# Substitutions in a minibinder against a Rhodobacterales DUF6924 protein

The target, a DUF6924 domain-containing protein from Rhodobacterales: MDDETIKLIRTDYSDDTSWEALTEVATRENAIGFAGEFDLVEDPELDGMEPADLAERFPDDVILLIADDHAFSDQTWPILCYDTESDREFRVPAKDAWGVESNLGTGNMDFEEMLGMTDEDGVFMVPA

The starting minibinder, 93 residues long: SEEELNELIKEVQKMGLWQRKDRLSKILPEEEVEEILEQIEEIIEEEDDPEEVYRRVKRMLERREPSRNLRRVARIILRFLQVMEKFVEYVRR

A model of the two together, with the target as the first chain:
């Protein structure tokens, strides 16, 4: 599918219920009715795949969102936001994933600007 | 009035696009970015409907000589215009 939608890629296949819950939160409408629109990608062959290998698999995408084992191990579901050009990354809780689309995808901020706003743990949170 | 709202929407669209110039210039040469933004500005001036602005901008970008960097810039521009379209729909409710 040729579209402008950021991919959210599943790389942990141990629990389908957790994936379903994470994606429900990530695509949930916020208070002003804006919801993250993501191309949800599931393929069991991606299980455990590292971000750089995903970049080779999806060469037309500069930014990848990745729901890996780490994302599922924490109650906030910290999704990995990976920049394939610089091999840099930060985490974003599933509830704030819409902020990646609304800032990075629209050019309101670039990757370095978002990375500069991460907390001590490398987590970007959308201000309230 | 409807006319005043349409003009405000156009100004916000143009302002948002030009605010992105420096970031887009990291991807394509600055002169090419400016040319693209000037062409989009003309489309915005001609169209009151953000959905039609989106369609015309998409067609204009598709006519340009393709490159990976042009595709990246186009994705950003079109995503911004989509967000503006949704925002205008929200405000008009």

The site was largely acidic, comprising target loop residues such as E4, E37, D60 and D61 and a stretch of helix and loop from E101 to E113. The binder met it mainly through helix 4, while helix 1 lay against target T106 to E113 and helix 3 reached target E4. All structures were computed models of target and binder together, and all outcomes were predicted from them rather than measured.

Each round made substitutions in the parent sequence, the best binder design up to that point.

## Round 1: L5F/E65P/V83L

V83 in helix 4 rested against target F34 and T106, while L5 in helix 1 and E65 in a loop had no lasting target contact. The variant far outperformed the starting design in silico and became the parent sequence.

L83 kept only the contact with target F34. R71 switched its salt bridge from target D60 to D3, and R72 left target V62 and E85. These changes did not clearly explain the gain, and no substitution could be credited alone.

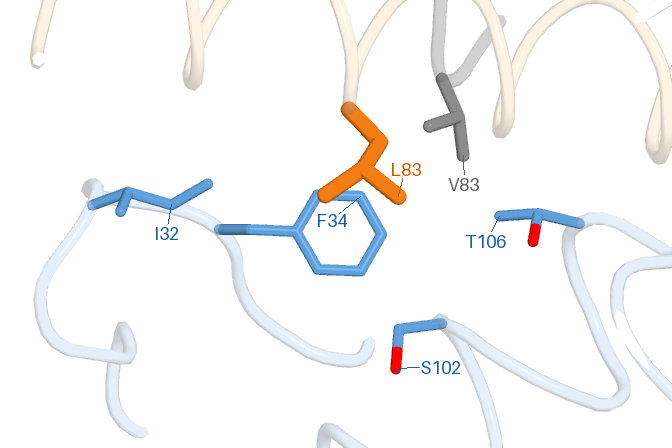
V83L beside target I32, F34, S102 and T106, with the old side chain gray, the new one orange and target residues blue. The close-ups each come from a single predicted structure, whose polar contacts are dashed; only those that persist from model to model count as bonds in the text.

## Round 2: I9V/K26R/F87L

In helix 1, I9 lay outside the interface and K26 grazed target D110; in helix 4, F87 brushed target I32. The variant ranked about level with the parent sequence, which was kept.

R26 remained marginal, L87 settled against target I32, and R68 gained a salt bridge to target E4. Conservative changes at peripheral positions apparently mattered little.

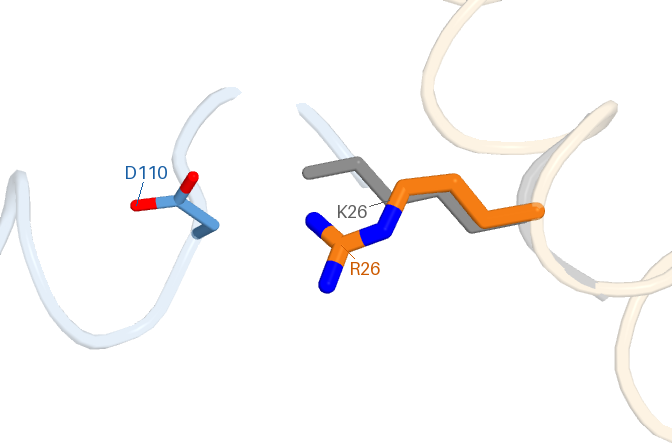
K26R with target D110.

## Round 3: E62L/R79Q/Y90R

E62 in helix 3 skimmed target M1. In helix 4, Y90 lay against target A31 and I32, while R79 touched target F34, hydrogen-bonded to the A35 backbone and formed salt bridges with E37 and E101. The combination ranked far lower and was discarded.

The binder could not be placed reliably. Losing the charge of R79 between carboxylates was a plausible cause, although the other substitutions may have contributed.

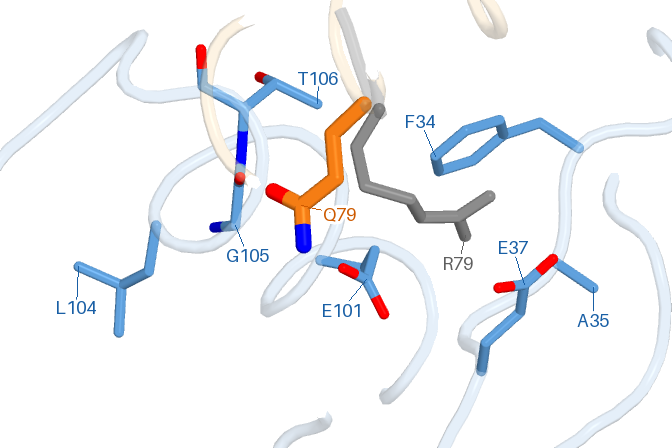
R79Q laid onto the earlier design's pose, with target F34, A35, E37 and E101.

## Round 4: L83A/K86G

Along helix 4, L83 contacted target F34, and K86 lay over target I32 and G33. This pair was predicted to destabilize the complex greatly and was dropped.

The binder shifted, leaving A83 just within reach of target T106 and G86 without a partner. The smaller residues probably gave up useful packing, and glycine may also have weakened the helix.

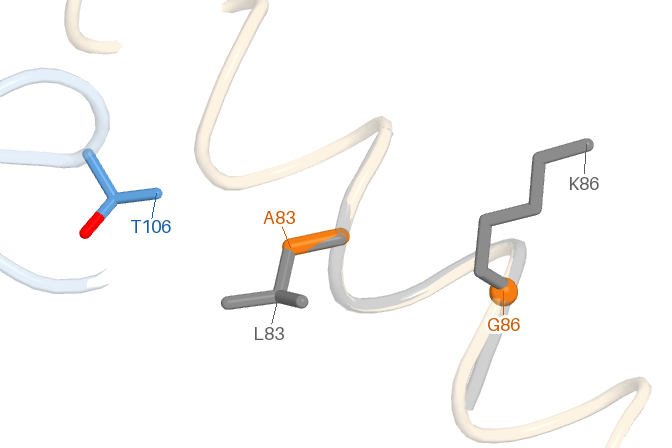
L83A/K86G with target T106, the old binder laid onto the new pose.

## Round 5: E62K/R72K

E62 had only glancing contact with target M1, and R72 in helix 4 leaned on target E4. By the score, the variant was far inferior, so the parent sequence stood.

In a shifted pose, K72 met target V62 and paired with target E85, while R71 moved from target D3 to D60. With salt bridges both gained and lost, the contacts did not explain the decline.

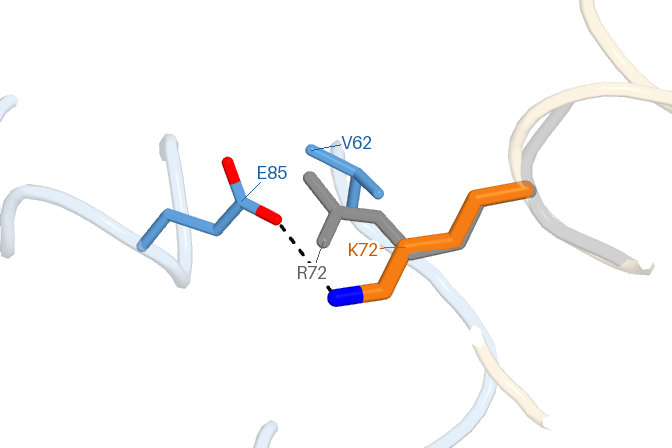
R72K with target V62 and E85, the old binder laid onto the new pose.

## Round 6: E85K/K86R

Binder E85 in helix 4 had no persistent partner, and its neighbor K86 touched target I32 and G33. The variant ranked higher, and both substitutions were carried forward.

The pose changed, with R86 forming salt bridges to target E37 and E101 and a hydrogen bond to the A35 backbone. R20 and Y54 gained hydrogen bonds to target T106 and E4, respectively. Arginine's broad guanidinium group likely suited this cluster of acceptors. K85 made no steady contact, though its charge could have helped near an acidic target.

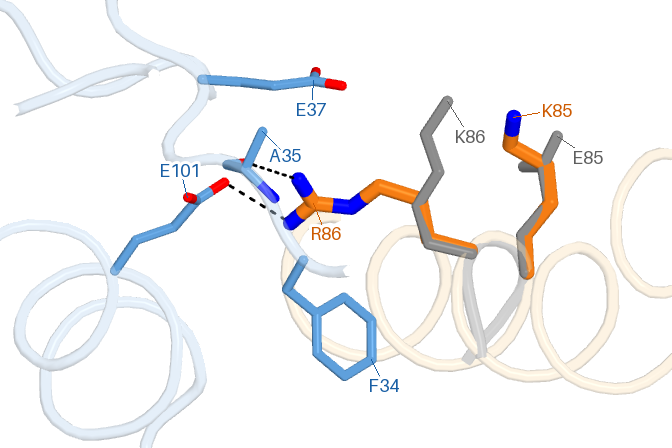
E85K/K86R with target F34, A35, E37 and E101, the old binder laid onto the new pose.

## Round 7: K58R/R79K

K58 in helix 3 formed a salt bridge with target D2. R79 now lay among target E4, I6, G105 and T106, hydrogen-bonding to the E4 and G105 backbones. Predicted stability was essentially unchanged, and neither substitution was adopted.

R58 only grazed target D2 and E4. K79 lost the backbone bonds but kept most of the packing and paired with target E101, which may have compensated.

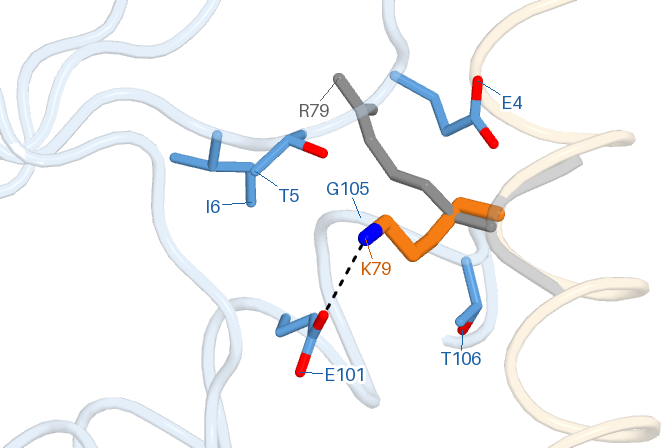
R79K with target E4, I6, E101, G105 and T106.

## Round 8: R71K/R79Q/R86Y

In helix 4, R71 paired with target D60, R79 bonded to the backbones of target E4 and G105, and R86 engaged target A35, E37 and E101. The variant underperformed severely in silico and was set aside.

No dependable pose emerged, as in the earlier round containing R79Q. Removing positive charge at both 79 and 86 probably left helix 4 poorly matched to the acidic surface.

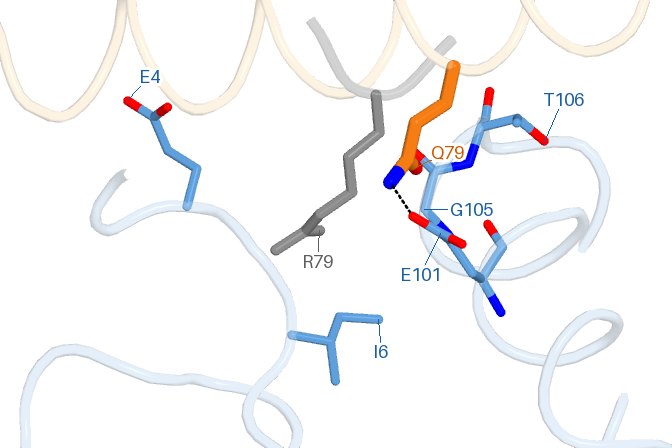
R79Q with target E4, I6, E101, G105 and T106.

## Round 9: Y54M/F80Y/R86D

Y54 in helix 3 hydrogen-bonded to target E4, F80 in helix 4 brushed target T106, and R86 bridged target E37 and E101. This design ranked far below the parent sequence and was not kept.

Y80 rested on target T106, but M54 and D86 lost contact, and R75 lost its salt bridge to target D61. The target glutamates likely repelled the aspartate, and methionine lacked tyrosine's hydrogen-bonding hydroxyl.

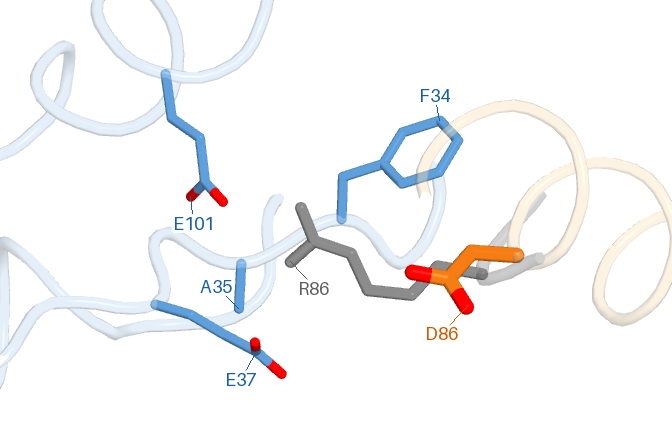
R86D with target F34, A35, E37 and E101.

## Round 10: R72I/Q82K/Y90R

Along helix 4, R72 touched target V62 and paired with target E85, Q82 skimmed target D2, and Y90 covered target I32 and G33. Superior by the score, the variant became the parent sequence.

I72 kept the contact with target V62, while R68 took over the salt bridge to target E85. K82 paired with target D2 and E4, and R90 paired with target E29 and hydrogen-bonded to the G33 backbone. The new charge pairs plausibly drove the gain, although no substitution was tested alone.

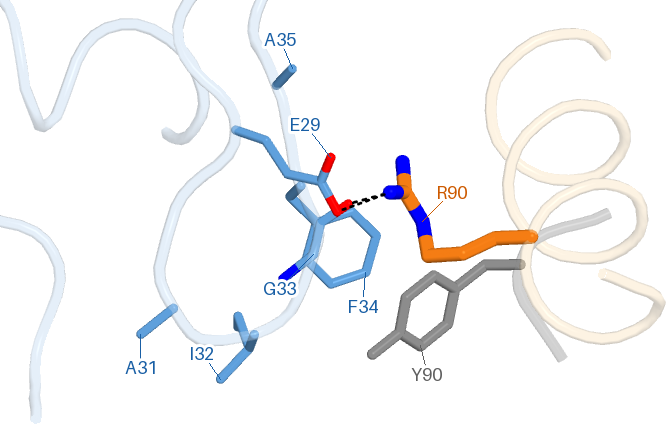
Y90R with target E29, I32 and G33.

## Round 11: Y54L/L78H/R79Y

Y54 hydrogen-bonded to target E4, L78 in helix 4 rested on the same residue, and R79 spanned the backbones of target E4 and G105. The substitutions were predicted to destabilize the complex strongly and were rejected.

L54 lost contact, but H78 hydrogen-bonded to target E4, and Y79 to the backbones of target E4 and I6. Salt bridges from K58 to target D2 and from R75 to target D3 disappeared. The new hydrogen bonds apparently could not offset the lost charge interactions.

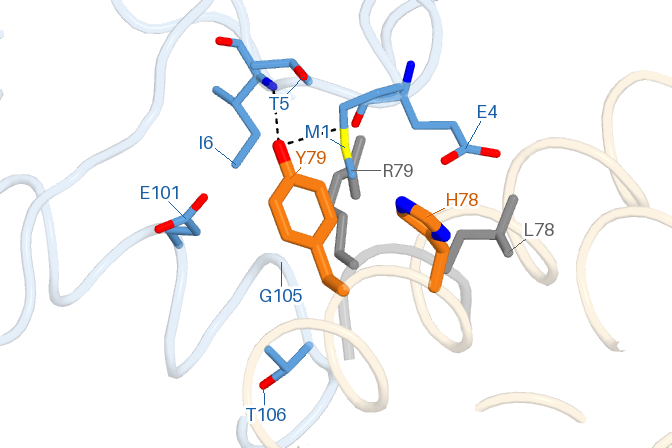
L78H/R79Y with target E4, T5, I6, E101, G105 and T106.

## Round 12: R20L/R68I

R20 in helix 1 hydrogen-bonded to the side chain and backbone of target T106 and lay along G107 and N108. R68 in helix 4 bonded to the target P59 backbone and paired with target E85. The variant ranked far lower, leaving the parent sequence in place.

Its position on the target was uncertain. Aliphatic side chains could make none of those polar bonds, suggesting that at least one of these arginines was an anchor.

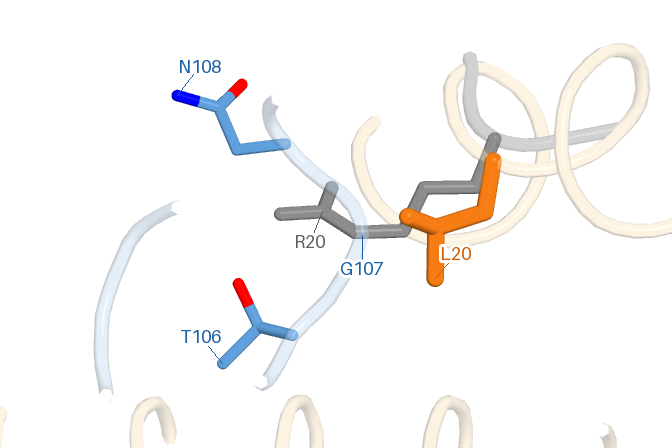
R20L laid onto the earlier design's pose, with target T106, G107 and N108.

## Round 13: R79A/R86V/R90K

R79 bonded to the backbones of target E4 and G105, R86 to target A35, E37 and E101, and R90 to target E29 and G33. The variant underperformed in silico and was not carried forward.

K90 reproduced the arginine's contacts, whereas A79 merely touched target E4 and T106, and V86 touched target F34. Lost polar bonds at 79 and 86 were the likely cost. The contacts did not explain why it was milder than in other rounds that removed these charges.

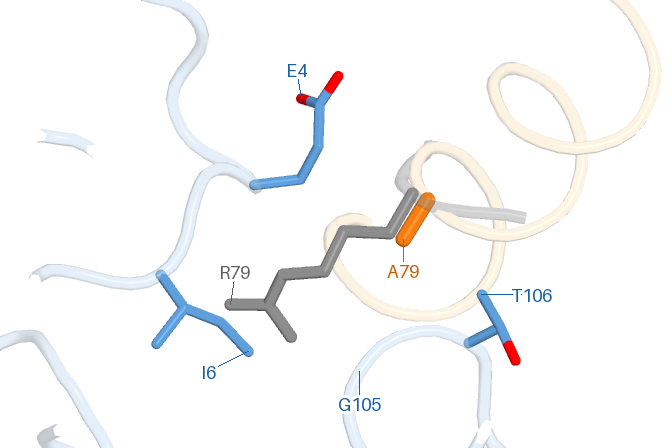
R79A with target E4, I6, G105 and T106.

## Round 14: R20M/L83I/R86H

R20 held target T106 through hydrogen bonds, L83 now sat against target S102, and R86 paired with target E37 and E101. The result was far inferior by the score and was discarded.

The model gave no trustworthy arrangement. Methionine could not donate the hydrogen bonds of R20, and histidine was shorter than arginine and probably neutral, so both helices may have lost attachment points.

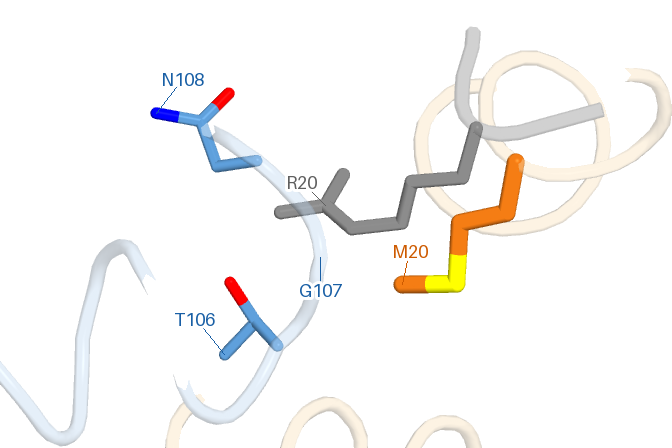
R20M with target T106, G107 and N108.

## Round 15: L78W/R90K

L78 leaned on target E4, and R90 engaged target E29 and G33. In silico, the variant performed about as well as the parent sequence, which was retained.

W78 spread over target D3 and E4, and K90 again preserved the salt bridge and backbone bond. Position 78 seemed to have room for bulk, and position 90 to accept either basic residue.

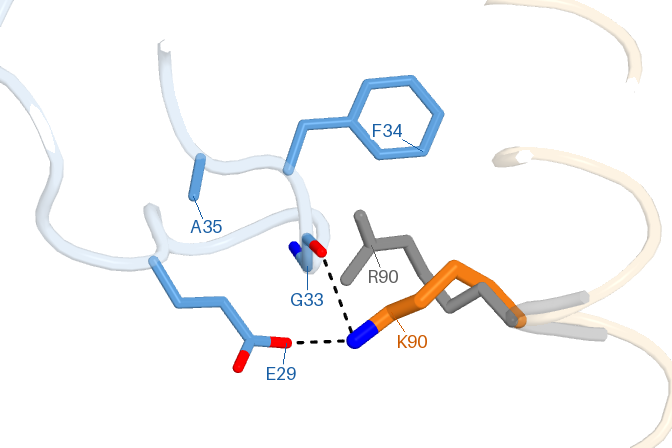
R90K with target E29, G33, F34 and A35.

## Round 16: R20Q/R68N

R20 lay along target T106 to N108, while R68 linked target P59 and E85. A large destabilization of the complex was predicted, and the pair was dropped.

No reliable placement was found. The shorter, neutral amides could still donate hydrogen bonds, so polarity alone appeared insufficient at one or both positions.

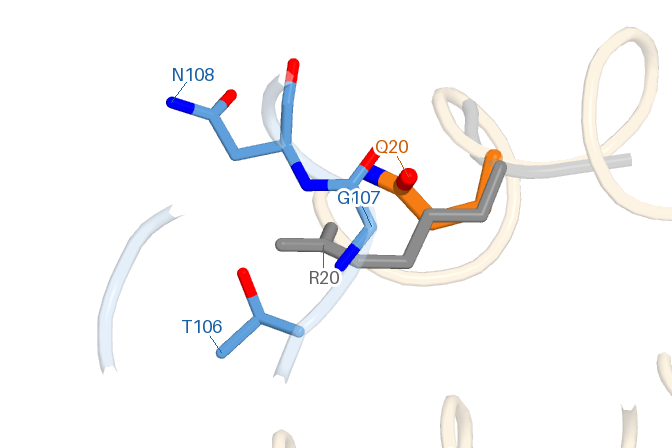
R20Q with target T106, G107 and N108.

## Round 17: R20K/R71Q/R75Y

R20 bonded to target T106, and R71 paired with target D60. R75 in helix 4 formed salt bridges with target D3 and D61, touched E4 and bonded to the D60 backbone. The variant ranked far lower and was not adopted.

The modeled pose was too uncertain to interpret. Removing charge opposite the target's aspartates could account for the result, so whether lysine could serve at position 20 remained open.

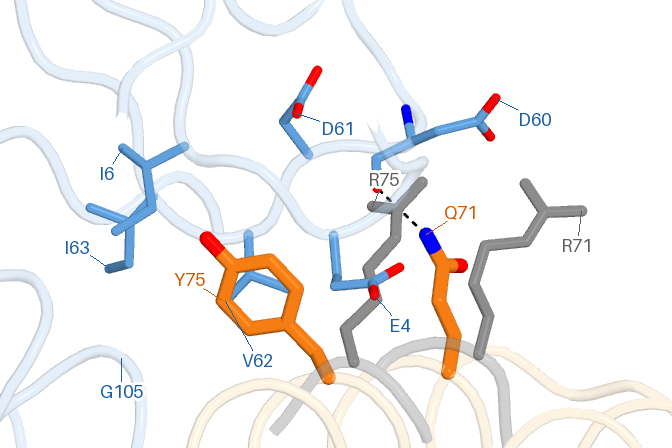
R71Q/R75Y with target E4, D60, D61 and V62.

## Round 18: L8E/I72R/K82E

L8 in helix 1 made no regular target contact, I72 touched target V62, and K82 paired with target D2 and E4. The variant greatly underperformed the parent sequence in silico and was rejected.

R72 regained its salt bridge to target E85 as R68 lost its own. E82 lost the lysine's pairings and sat near the like charge of target E37. Repulsion was a likely cause, though L8E may also have disturbed the binder's fold.

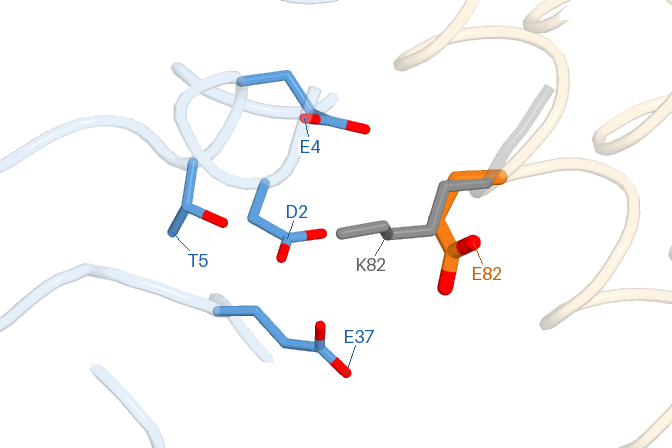
K82E with target D2, E4, T5 and E37.

## The final design: L5F/E65P/R72I/Q82K/V83L/E85K/K86R/Y90R

The best design arose in round 10 and included the substitutions from rounds 1 and 6. It ranked far higher than the starting design, and its interface was predicted with confidence.

Final sequence: SEEEFNELIKEVQKMGLWQRKDRLSKILPEEEVEEILEQIEEIIEEEDDPEEVYRRVKRMLERRPPSRNLRIVARIILRFLKLMKRFVERVRR

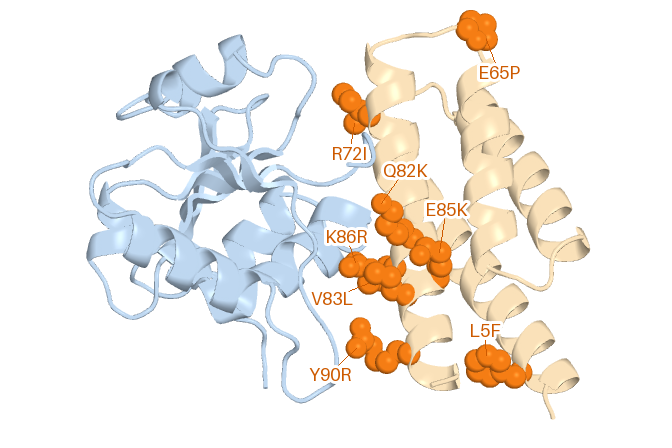
The whole final complex, with the target pale blue, the binder pale orange and side chains that differ from the start as orange spheres.

## What the predictions favored

The predictions favored a long, positively charged face on helix 4. R68, R71 and R75 met target E85, D60, D61 and D3; K82 met target D2 and E4; R86 met target E37 and E101; and R90 met target E29. Position 79, between target E4 and G105, appeared to accept arginine or lysine, as did position 90, whereas arginine seemed preferable at 86. Nonpolar I72, I76, L78 and L83 supplied packing between these charges.

In helix 1, the favored designs kept R20 against target T106 to N108, with R23 (never varied) and K26 pairing with target E113 and D110. From helix 3, Y54 and K58 engaged target E4 and D2.

Because substitutions always came in groups, individual roles remained inferences. The patterns to avoid were replacing R20, removing positive charge at 68, 71, 75, 79 or 86, trimming 83 and 86 to very small residues, and placing acidic side chains at 82 or 86, opposite the target's own carboxylates.